Student: The target is a bacterial DUF2267 domain-containing protein: MSFMDLVQQVAANLEIDQGKAEKGIGAVLMALRMSLDPAGFAQVRLALPNCESLMGRALMSGARTGEMAALIGPTGLMAALAAAGYQKDDIPQLGRLVLEHLRPTIGTAQVEKFLQGAPALRG

The starting binder is a nanobody, numbered sequentially along its chain: EVQLVESGGGLVQPGRSLTLSCAASGFTFDSATMGWYRQAPGKQRELVAAIDVRGTEYADSVKGRFTISRDNAKNSIYLQMNSLRPEDTALYYCAAVLLGRVIRIYWGQGTQVTVSS

How does it sit?

Tutor: All structures and binding effects here are computed predictions, not laboratory measurements. The binder's CDR2 loop pairs Asp52 with target Arg57, and Glu57 with target Lys23 and Arg57. Binder Thr33, Tyr37 and Val97 gather around target Met60, while the CDR3 backbone hydrogen-bonds to target Arg33.

Student: How do L99F and I103P together alter recognition of the target?

Tutor: Predicted recognition improves, so this mutant becomes the parent sequence, the best so far. In CDR3, Phe99 loses leucine's backbone hydrogen bond to target Arg33 but spreads its ring across Met30, Arg33, Glu52 and Met55. Pro103 trades contact with target Arg33 for Met30, keeping Met34. This pair alone cannot show which replacement helps.

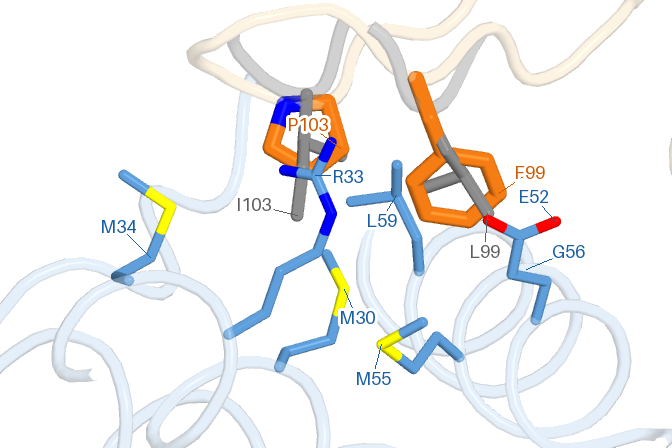
L99F and I103P near target Met30, Arg33, Glu52 and Met55, with old side chains gray, new ones orange and target residues blue. Each close-up shows one of several predicted models, with close polar atoms joined by dashes; some don't hold up in repeat predictions, and the text doesn't count them.

Student: Could G100S weaken the interaction?

Tutor: Unlikely; it is predicted to stay similar, and the parent sequence stands. Either residue bonds to target Arg33 through the CDR3 backbone, so the added side chain probably contributes little.

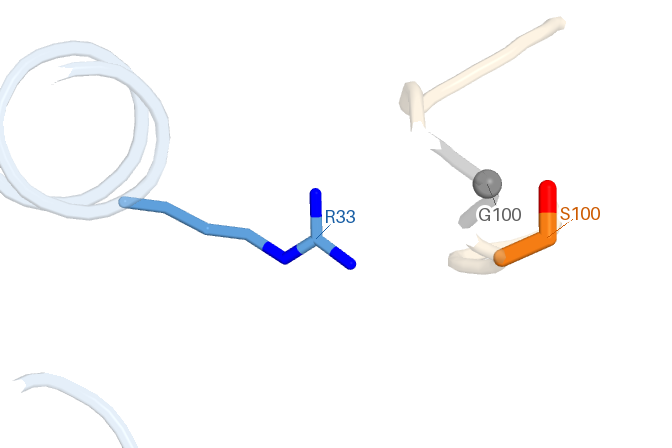
G100S beside target Arg33.

Student: Would D52Q be a gain or a loss for binding?

Tutor: A large predicted loss. Binder Asp52 hydrogen-bonds to target Ser53 and forms a salt bridge with Arg57, whereas glutamine only grazes them. The longer side chain may fit poorly against this helix.

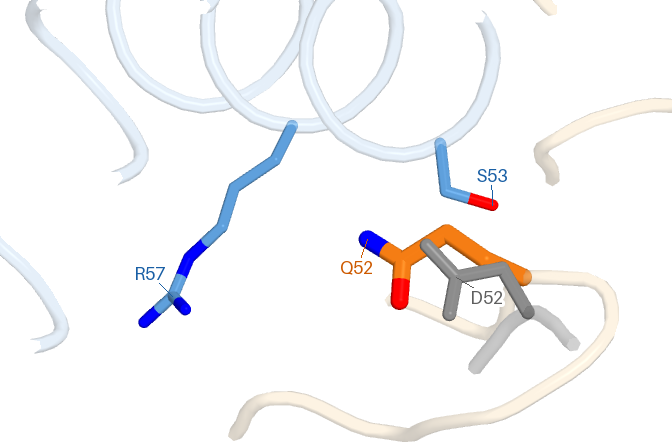
D52Q beside target Ser53 and Arg57.

Student: Is E57D likely to hurt the interaction?

Tutor: No, it is predicted to help, and it joins the parent sequence. Aspartate keeps the salt bridges to target Lys23 and Arg57, rests against Arg57 and hydrogen-bonds to Ser61. Binder Thr33 and Tyr37 also gain hydrogen bonds to the target backbone, suggesting that the shorter acid lets the binder settle closer.

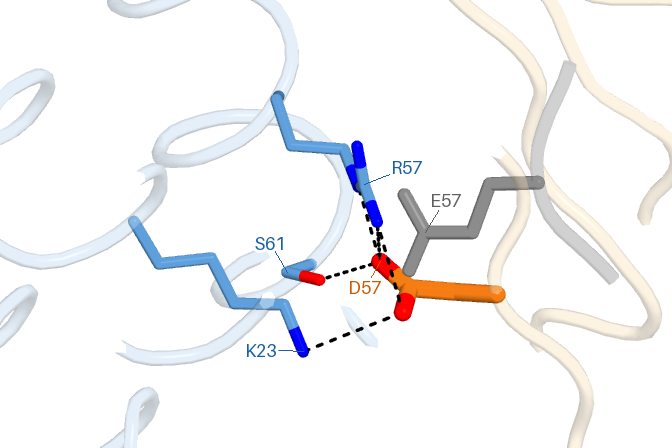
E57D among target Lys23, Arg57 and Ser61.

Student: How does D57E with G100A alter recognition?

Tutor: Modelled recognition worsens sharply. Binder Glu57 keeps the salt bridges but loses the bond to target Ser61, and binder Thr33 loses its bonds to the target backbone. Ala100 still bonds to target Arg33. Undoing the helpful aspartate plausibly contributes, though alanine's share is unknown.

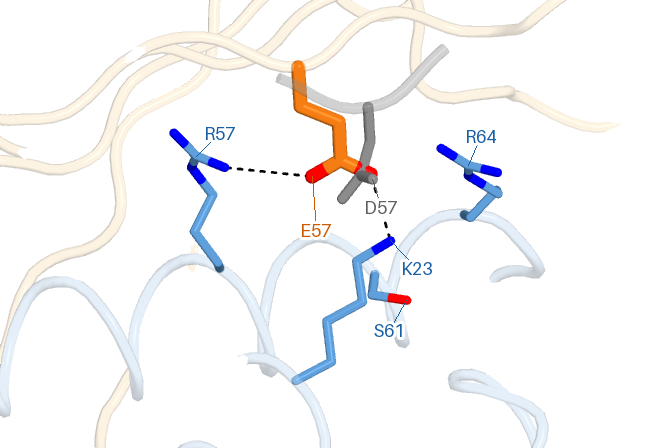
D57E near target Lys23, Arg57, Ser61 and Arg64.

Student: Could F99K weaken the interaction?

Tutor: Yes, the prediction is much weaker binding. In the parent sequence, Phe99 lies against target Arg33, Glu52, Met55, Gly56 and Leu59; lysine retains only Glu52. A flexible, charged chain seems a poor substitute for a ring on this partly greasy surface.

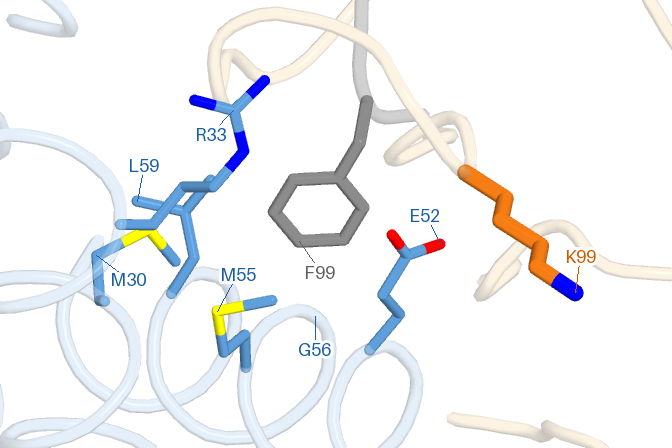
F99K against target Arg33, Glu52, Met55, Gly56 and Leu59.

Student: Would G35F be a gain or a loss?

Tutor: A large computed loss. Gly35 in CDR1 hardly reaches target Met60. Phenylalanine does, but binder Thr33 loses its own contact with that methionine and its bonds to the target backbone. The ring probably crowds a useful neighbour.

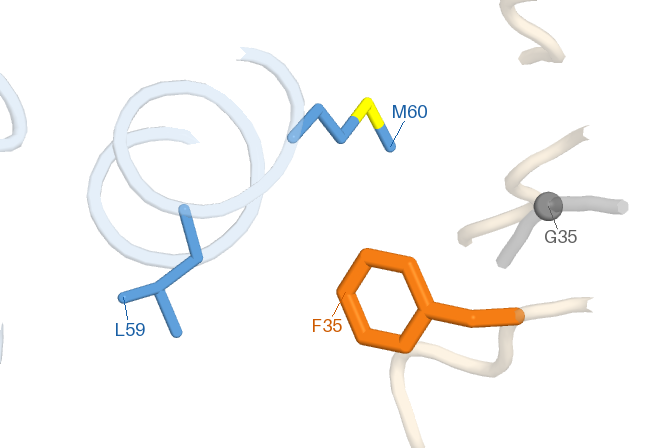
G35F beside target Leu59 and Met60.

Student: Is R101Y likely to hurt?

Tutor: Yes, it is expected to hurt considerably. Both residues bond to target Arg33 through the CDR3 backbone, so the local contact doesn't explain it. Farther away, binder Thr33 and Tyr37 lose hydrogen bonds to the target backbone, which may reflect a shifted pose.

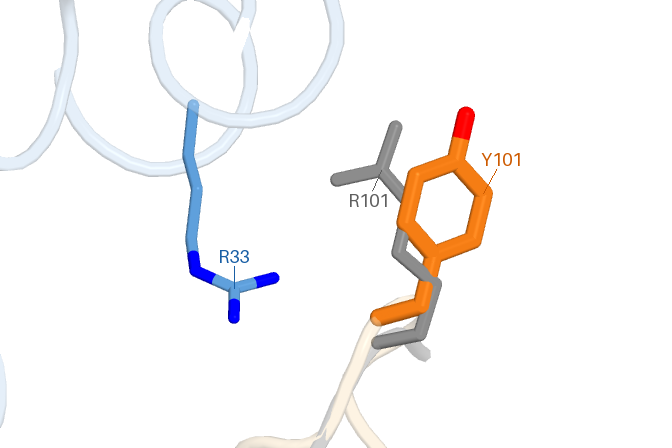
R101Y beside target Arg33.

Student: What does D57E with R101P do to recognition?

Tutor: It worsens in the prediction. Pro101 preserves the backbone bond to target Arg33, while Glu57 gives up packing against target Arg57 and the bond to Ser61. The longer acid is a plausible cause, but the replacements aren't separated here.

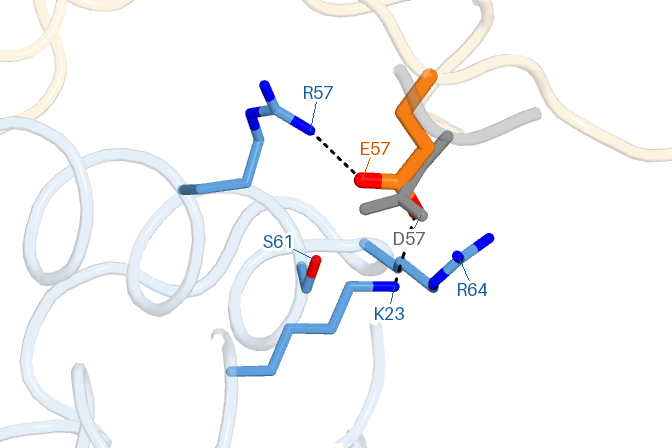
D57E with target Lys23, Arg57, Ser61 and Arg64.

Student: Could P103I weaken the interaction?

Tutor: Yes, and the predicted drop is large. Binder Pro103 now touches target Met30, Leu59 and Ile72; isoleucine touches Met30 and Arg33 instead. This reversal shows that proline matters when Phe99 is present, perhaps by shaping CDR3 to meet that hydrophobic patch.

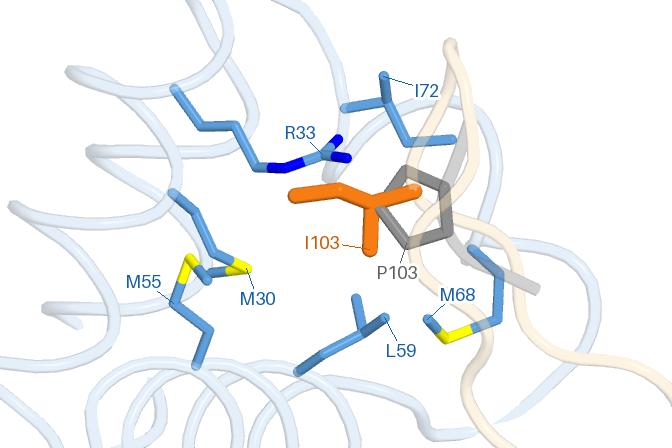
P103I near target Met30, Arg33, Leu59 and Ile72.

Student: Would D52T be a gain or a loss?

Tutor: A predicted gain, carried into the parent sequence. Threonine still leans on target Arg57, although the salt bridge and the hydrogen bond to Ser53 disappear. It also removes a negative charge from beside target Glu22, and binder Val53 gains packing against target Ser53. Relieving repulsion with a compact side chain may outweigh the lost bonds; glutamine is neutral too, but longer.

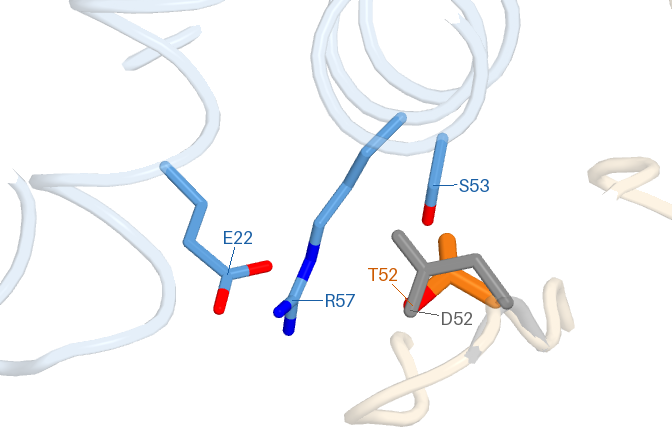
D52T among target Glu22, Ser53 and Arg57.

Student: How does V53W alter recognition?

Tutor: Predicted recognition is essentially unchanged, so valine stays. In CDR2, valine touches and hydrogen-bonds to target Ser53; tryptophan also bonds to it but rests on target Asn50. The extra bulk apparently just exchanges comparable contacts.

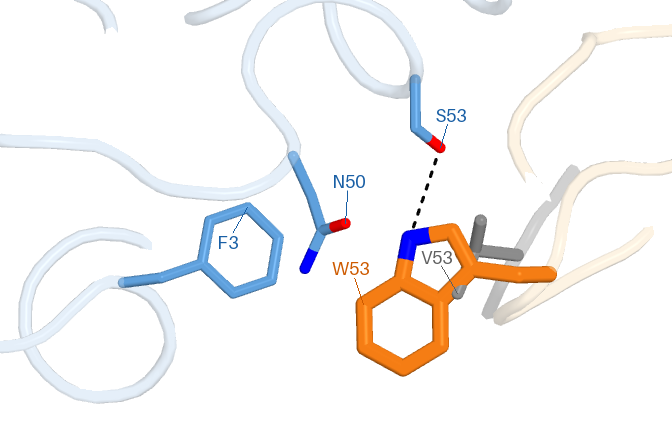
V53W near target Phe3, Asn50 and Ser53.

Student: Could T56N weaken the interaction?

Tutor: Unlikely; computed binding stays similar, and threonine is kept. Both residues bond to target Arg57 through the binder's backbone, which probably makes the side chain secondary.

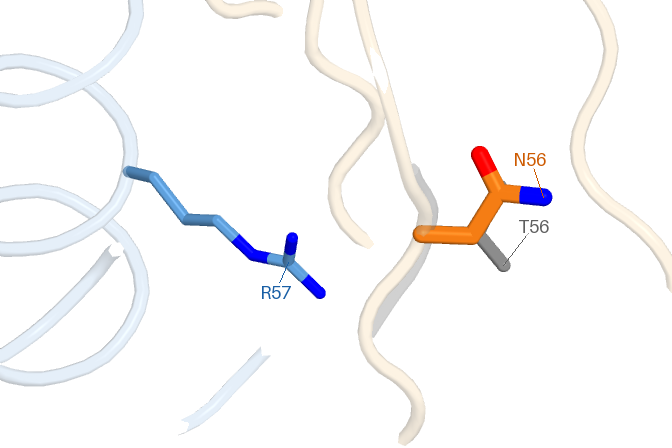
T56N beside target Arg57.

Student: Would R101S be a gain or a loss?

Tutor: Neither, by prediction, so arginine remains. In this parent sequence, binder Arg101 only brushes target Arg33, as does serine. The positive charge seems dispensable, although the tyrosine mutant warns against assuming that anything fits.

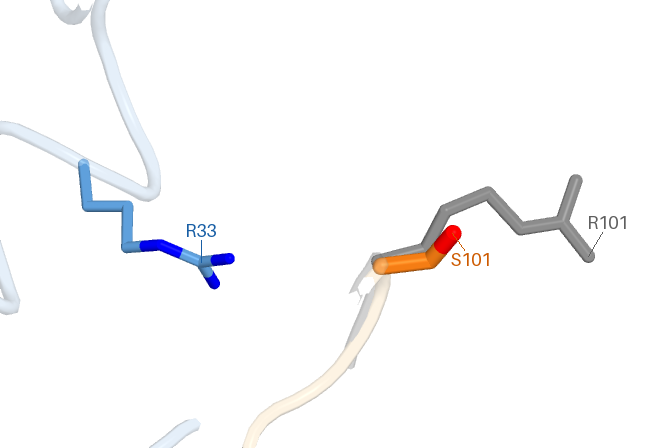
R101S beside target Arg33.

Student: Is T52R with D57Y likely to hurt?

Tutor: Yes, it is predicted to hurt badly. The mutant cannot be placed reliably, so its contacts are unknown. It plausibly puts a long, positive side chain beside target Arg57 while removing the acid that pairs with target Lys23 and Arg57, but neither replacement can be singled out.

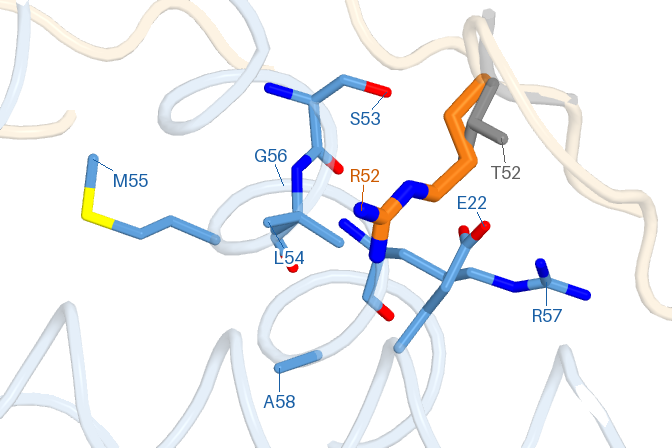
T52R, laid onto the parent sequence's pose, near target Glu22, Ser53 and Arg57.

Student: How does D57E with R101L alter recognition?

Tutor: Modelled recognition worsens. Leu101, like arginine, scarcely meets target Arg33. Glu57 keeps the salt bridges and even makes a bond to target Ser61 that binder Asp57 has lacked since D52T. The contacts don't explain this loss, and that bond alone is unlikely to be aspartate's advantage.

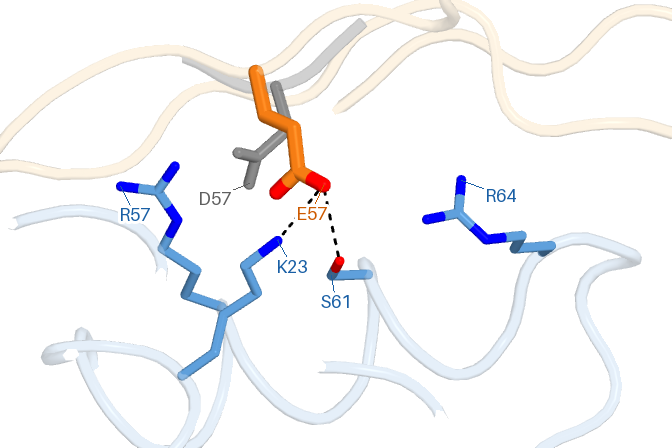
D57E alongside target Lys23, Arg57, Ser61 and Arg64.

Student: Could D57A weaken the interaction?

Tutor: Yes, severe weakening is predicted, and no dependable binding position emerges. Alanine cannot form aspartate's salt bridges with target Lys23 and Arg57, which suggests that they anchor the binder.

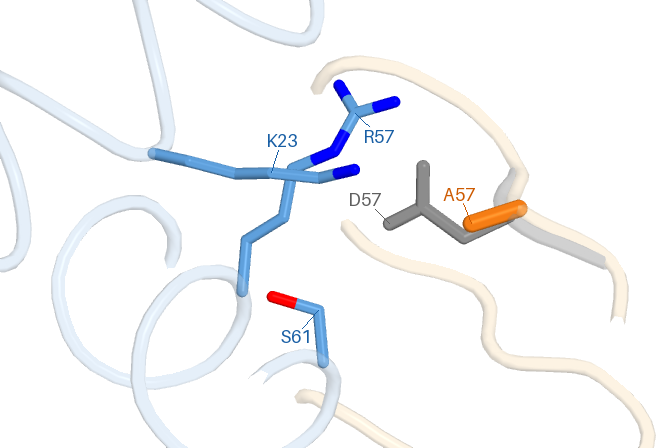
D57A, laid onto the parent sequence's pose, near target Lys23, Arg57 and Ser61.

Student: Which design is best overall?

Tutor: The one carrying L99F, I103P, E57D and D52T. Its interface is modelled with confidence, and it is predicted to bind far better than the start: EVQLVESGGGLVQPGRSLTLSCAASGFTFDSATMGWYRQAPGKQRELVAAITVRGTDYADSVKGRFTISRDNAKNSIYLQMNSLRPEDTALYYCAAVLFGRVPRIYWGQGTQVTVSS

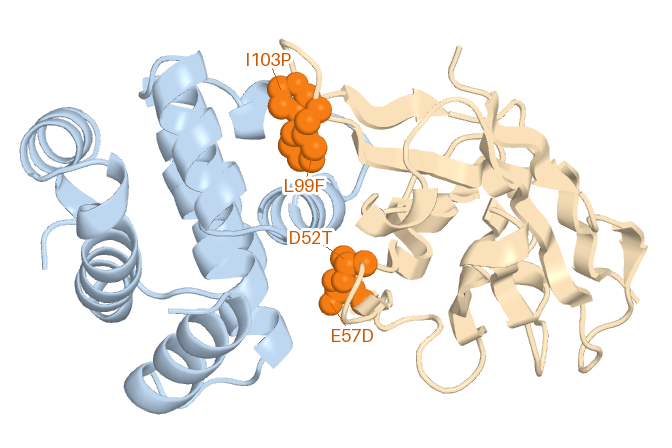
The final complex, with the target pale blue, the binder pale orange and side chains that differ from the start as orange spheres.

Student: What does this target want from a binder?

Tutor: In CDR2, the predictions favor a short acid at position 57, facing target Lys23 and Arg57, and a compact, neutral threonine at binder position 52, near target Glu22. In CDR3, they favor aromatic Phe99 across the target helix around Met55, together with Pro103 against target Met30. Binder Thr33, Tyr37 and Val97 supply the packing around target Met60, and the first two also hydrogen-bond to the target backbone.

On the binder, the predictions argue against removing or lengthening the acid at 57, long side chains at 52, a bulky ring at 35, lysine at 99, tyrosine at 101 and a return to isoleucine at 103. Positions 56 and 100, which bond through their backbone, show no predicted benefit from the side chains tried.